Mutating a minibinder against tRNA-specific adenosine deaminase

The target was a tRNA-specific adenosine deaminase from the PVC group.

Target sequence: MNLPNHEHFMDLALREADRAASAGEVPAGCIIINTAPHRDMPVGAVIGRAHNQTELLKDPTAHAEILAITQAASALGDWRLTDTILYVTKEPCPMCAGGIILGRIPTVVYGVPDPKRGGALSVFNILDHPNLNHRCEVITGVMEQQCRDILQSFFRERRTKHTPNPDGNQQTDTRNQND

Starting binder: MKKVEKYFEKRLKELKEKFPGKVYINSAQITPEYQKKKKIIIVTVYIDYAYLNKKGELEYQSVDFDFPESEEEKGLELLDKAFDEIEKKLEEEL

All structures and binding effects described here were predicted by computation, and none was measured.

The first candidate combined Y34V and S62Y, and predicted binding dropped sharply. Binder Y34, on the first strand, had only grazed target L56, while binder S62, on the third, had rested against target L12. With both changed, the binder could not be placed reliably on the target. Tyrosine may have been too bulky at position 62, but neither mutation was tested separately.

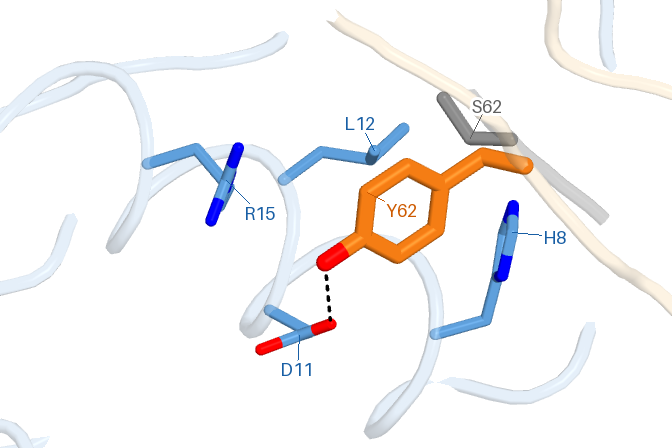
Binder S62Y beside target H8, D11, L12 and R15, with the old side chain gray, the new one orange and target residues blue. The close-ups each come from a single predicted structure, whose polar contacts are dashed; the text goes by what most predictions agree on, which may be fewer bonds.

With E33D and Y60L, the binder was predicted to fall far short of the parent sequence. On its first strand, E33 had hydrogen-bonded to target H51, and on its third, Y60 had covered target N5, H8, F9 and G44. No credible complex emerged, perhaps because shortening both side chains weakened two separate attachment points at once.

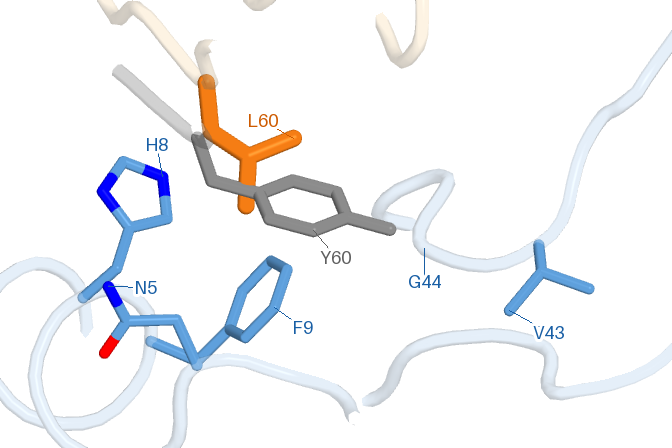
Binder Y60L with target N5, H8, F9, V43 and G44.

Against the parent sequence, the candidate carrying K36F and L58V lost on computed affinity. In a binder loop, F36 replaced a positive charge close to target K58 with a ring lying against target L56, while on the third strand V58 gave up a faint contact with target N5. The loop exchange looked chemically favorable, so the contacts did not readily explain the loss.

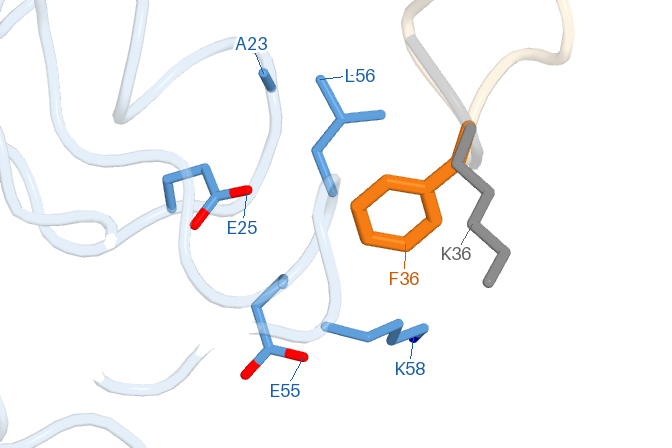
Binder K36F with target A23, E25, E55, L56 and K58.

Taken alone, Q35N was expected to tighten binding, and this candidate became the parent sequence. The glutamine on the binder's first strand had no stable partner, whereas the shorter asparagine settled against target A23. Binder K37 also reached that alanine, and binder E33 gained a hydrogen bond to target Q53. A closer fit here apparently outweighed the contacts lost between binder N26 and target V43 and between binder Y46 and target R19.

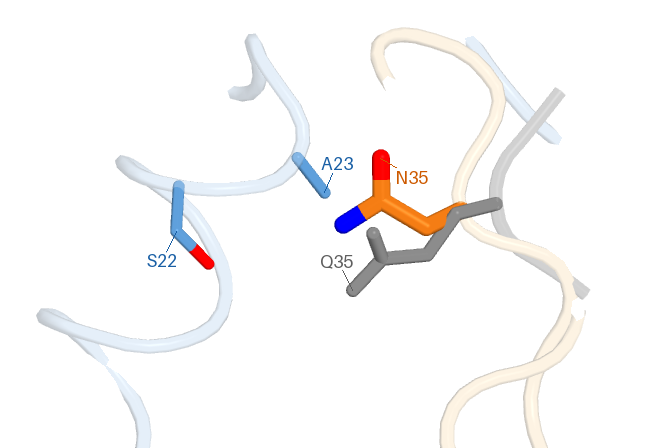
Binder Q35N with target S22 and A23.

Next came N35L, and modelled binding fell steeply. Leucine still met target A23, but binder E33 lost its bond to target Q53, binder K37 left target A23, and binder S62 left target L12. A hydrophobic side chain might seem a natural partner for alanine, yet the bulkier leucine probably disturbed how the surrounding binder was seated.

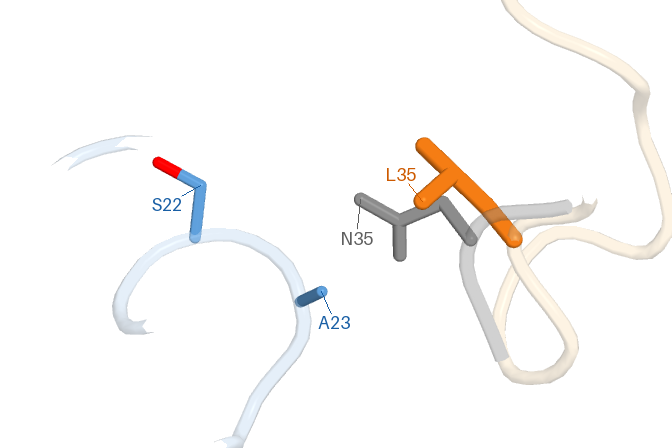
Binder N35L with target S22 and A23.

The Y60H candidate was predicted to underperform the parent sequence by a wide margin. Histidine kept the tyrosine's contacts with target H8, F9 and G44, as well as a hydrogen bond to the target's V43 backbone, but no longer reached target P4. That seemed too little to account for the drop. The more polar imidazole may have been a poor match for the surface around target F9.

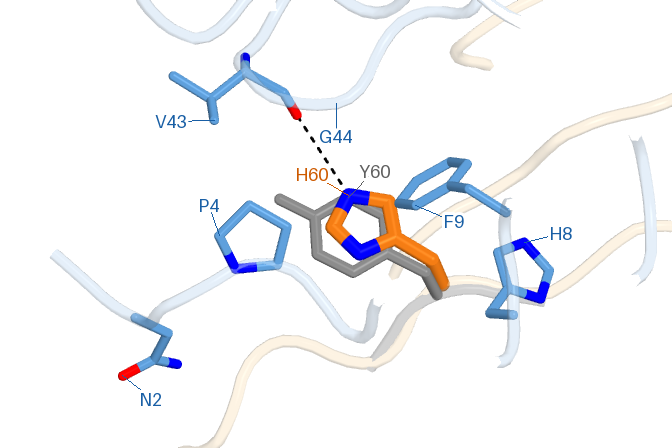
Binder Y60H with target N2, P4, H8, F9, V43 and G44.

Compared with the parent sequence, E33Q with Y60L lost on predicted affinity. Binder Q33 preserved the hydrogen bonds to target H51 and Q53. Binder L60 stayed against target H8 and F9 but let go of target P4, G44 and the V43 backbone. The leucine was therefore the likelier cause, although the pairing left that unproven.

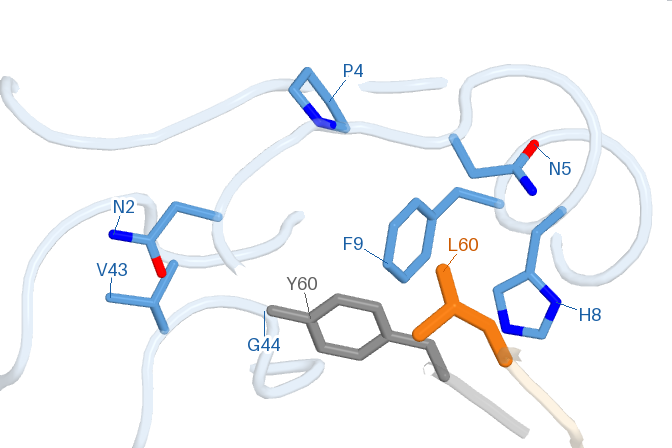
Binder Y60L with target N2, P4, N5, H8, F9, V43 and G44.

Taken together, E33Q and S62A gave a candidate expected to bind about as tightly as the parent sequence, which was retained. Glutamine again bonded to target H51 and Q53, suggesting that reach and hydrogen bonding mattered more there than charge. Binder A62 only skimmed target H8, L12 and R15, where serine had sat against the leucine, and binder N26 recovered its bond to the target's V43 backbone.

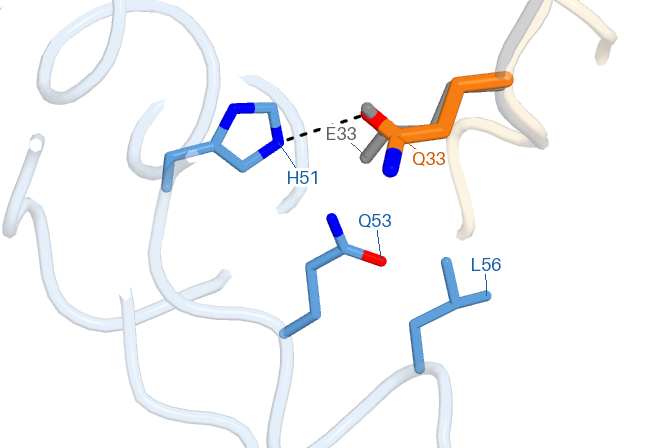
Binder E33Q with target H51, Q53 and L56.

When Q29I and N35L were tried together, computed binding dropped heavily. Binder Q29, on the first strand, had lain at the edge of contact with target R49, and binder N35 against target A23. The mutant had no dependable binding position to inspect. Since N35L had been very damaging by itself, this said little about isoleucine at position 29.

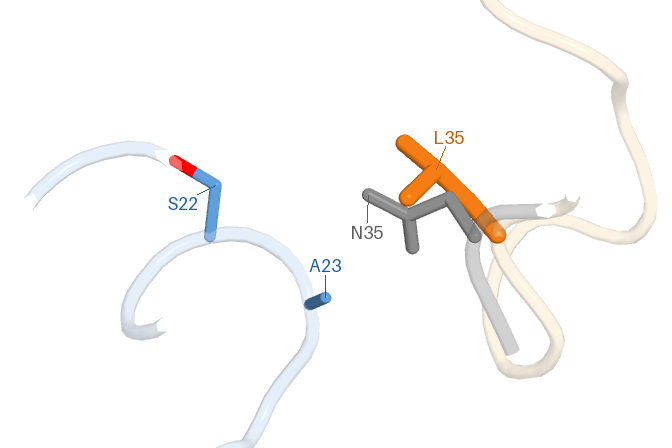
Binder N35L near target S22 and A23.

With D66Y, the binder underperformed the parent sequence in the prediction. The aspartate on its third strand had formed a salt bridge with target R19, and tyrosine found no lasting contact in exchange. Binder Y46 now leaned on that arginine, but binder E33 lost its bond to target Q53. Either lost interaction could have contributed.

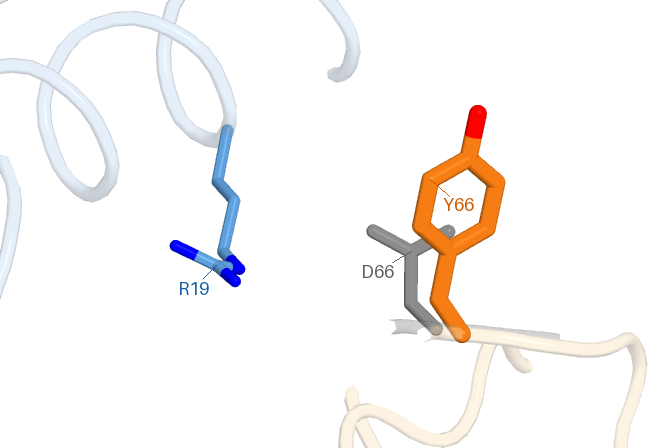
Binder D66Y with target R19.

Against the parent sequence, the candidate with K37V and Y60F won on predicted affinity, and both mutations were carried forward. In the binder's loop, V37 kept the contact with target A23 while removing a positive charge near target K161. Binder F60 remained on target P4, H8 and F9, without the tyrosine's contacts to target V43 and G44. Binder E33 also picked up target L56, while binder S62 eased away from target L12. Relief of charge repulsion was a plausible reason for the gain, though neither mutation could be credited alone.

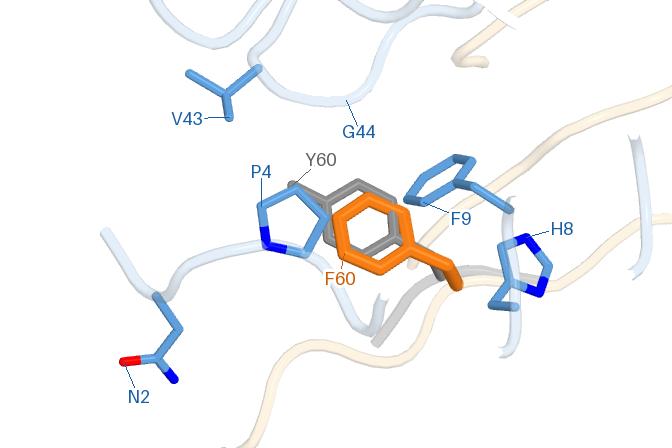
Binder Y60F with target N2, P4, H8, F9, V43 and G44.

As a pair, I25D and S62A were expected to give tighter binding, and they entered the parent sequence. Their own contacts hardly changed: binder residue 25, on the first strand, still brushed target P42, and residue 62 still brushed target H8, L12 and R15. However, binder N26 gained a backbone-to-backbone hydrogen bond with target V46, and binder S27 also bonded to that backbone. The benefit may thus have been indirect, through better alignment of the strand with this target loop. It came despite the loss of the salt bridge from binder D66 to target R19.

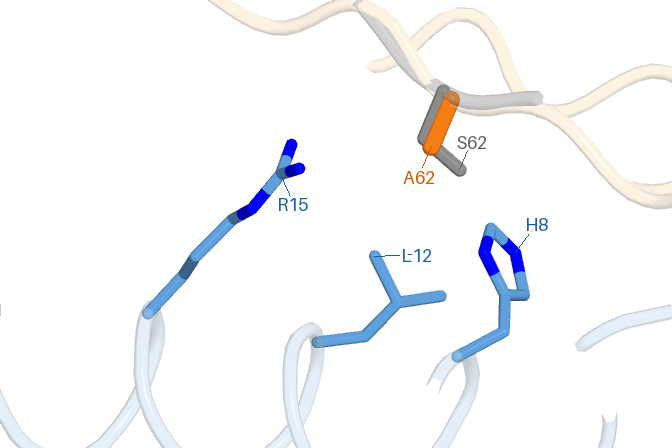
Binder S62A with target H8, L12 and R15.

L58Y and F60Y were then tried, and modelled binding held steady, so the parent sequence stood. Binder residue 58 traded a glancing contact with target V43 for one with target N2. Tyrosine at binder position 60 regained the bond to the target's V43 backbone and kept target H8, F9 and G44, but left target N5. The extra hydrogen bond brought no evident net benefit.

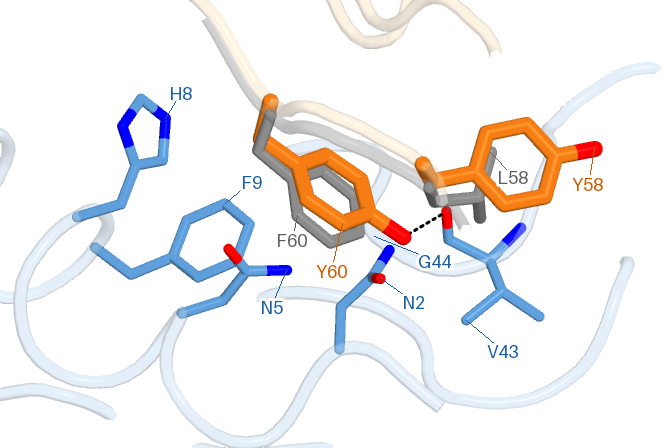
Binder F60Y and L58Y with target N2, N5, H8, F9, V43 and G44.

The E33V candidate was computed to perform worse than the parent sequence. Glutamate had bonded to target H51 and Q53 while lying along target L56; the short, nonpolar valine made neither bond and scarcely reached the leucine. The salt bridge from binder D66 to target R19 returned but evidently did not compensate. This supported a need for a long, polar side chain at position 33.

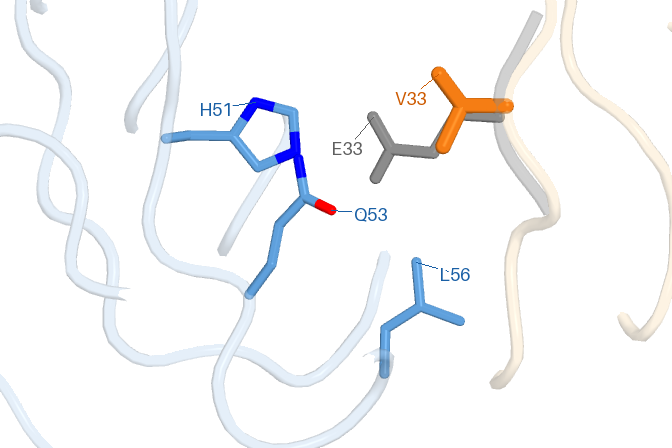
Binder E33V with target H51, Q53 and L56.

Set against the parent sequence, F60I tied on predicted affinity and was not kept. Phenylalanine had spanned target N5, H8, F9 and G44, whereas isoleucine touched G44 and made a backbone hydrogen bond with H8. Binder Y24 gained contacts with target D40, M41 and A45, while binder N26 lost interactions with target G44, A45 and V46. A ring was therefore not indispensable at position 60, possibly because the nearby contacts could rearrange.

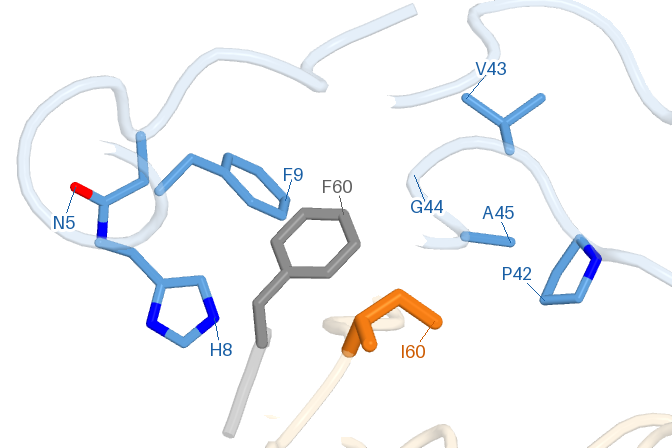
Binder F60I with target N5, H8, F9, P42, V43, G44 and A45.

The candidate combining S27Q and F60Y was expected to bind about as tightly as the parent sequence and did not replace it. Binder Q27 exchanged the serine's bond to the target's V46 backbone for broader packing over target M41, A45 and V46. Binder Y60 again bonded to the target's V43 backbone, and touched target P4 in place of N5. These changes may have been minor or may have cancelled.

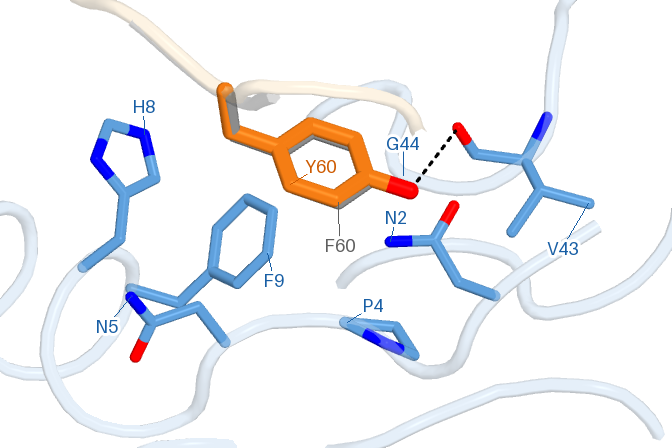
Binder F60Y with target N2, P4, N5, H8, F9, V43 and G44.

With E33Y and Q61F introduced, predicted binding fell a long way. Binder Y33 had no persistent partner, forfeiting target H51, Q53 and L56, while residue 61 on the binder's third strand remained marginal to target H8. Binder N26 also lost its backbone pairing with target V46, although binder D66 regained target R19. The result was consistent with E33V, but Q61F may have shared the responsibility.

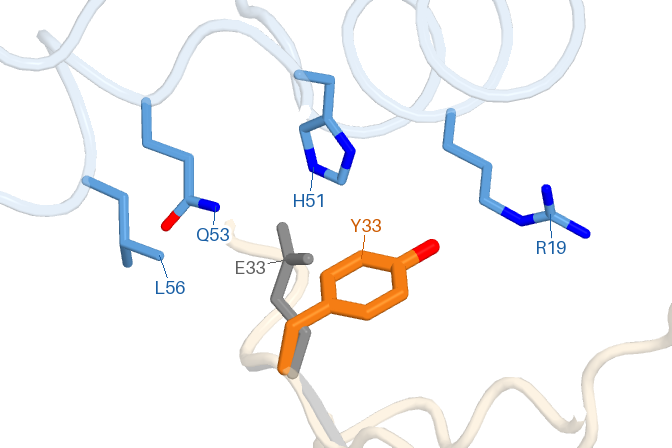
Binder E33Y with target R19, H51, Q53 and L56.

The K36P candidate performed like the parent sequence in the prediction and was not adopted. The binder's loop lysine had by now formed a salt bridge with target E55, and proline replaced this with packing against target L56. Binder E33 lost its contact with that leucine, while binder N35 gained a bond to the target's S22 backbone and binder F60 reached target P4. The gains and losses appeared to balance.

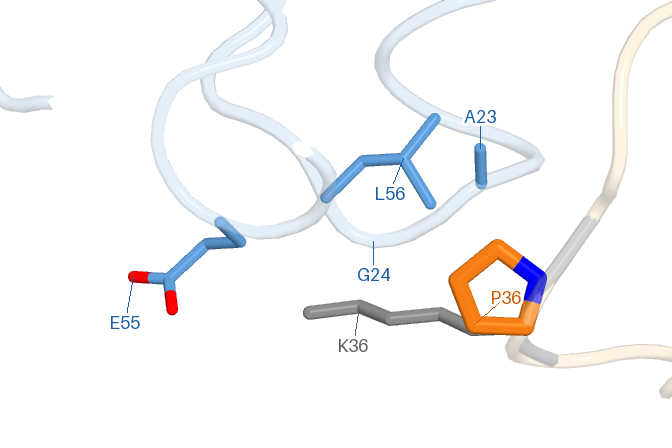
Binder K36P with target A23, G24, E55 and L56.

The best design carried I25D, Q35N, K37V, Y60F and S62A. It was predicted to bind far better than the starting binder, with a confidently modelled interface.

Final binder: MKKVEKYFEKRLKELKEKFPGKVYDNSAQITPEYNKVKKIIIVTVYIDYAYLNKKGELEFQAVDFDFPESEEEKGLELLDKAFDEIEKKLEEEL

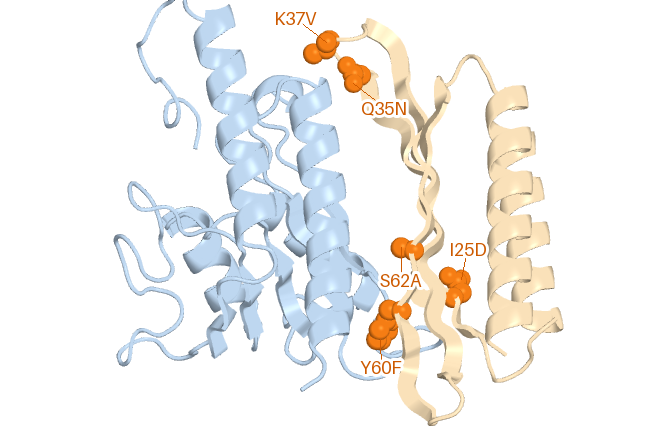
The whole final complex, with the target pale blue, the binder pale orange and side chains that differ from the start as orange spheres.

Overall, the predictions favored a long hydrogen-bonding side chain at binder position 33, glutamate or probably glutamine, to meet target H51 and Q53. Beside target A23, they favored a compact asparagine at binder position 35 and accommodated an uncharged valine at 37. Over target H8, F9 and G44, binder position 60 did well with phenylalanine or tyrosine, and isoleucine also served. The best design held the target's V43 to V46 loop through hydrogen bonds from binder N26 and S27, and kept position 62 small. It also placed binder Y46 against target E16, R19 and R49, with salt bridges from binder D48 to target R49 and from binder D64 to target R15 and R19, though these binder positions were never mutated.

The binder substitutions that the predictions most clearly disfavored were leucine at 35, histidine at 60, valine at 33 and tyrosine at 66. Aspartate or tyrosine at 33, leucine at 60 and tyrosine at 62 were also suspect, but were seen only alongside other mutations.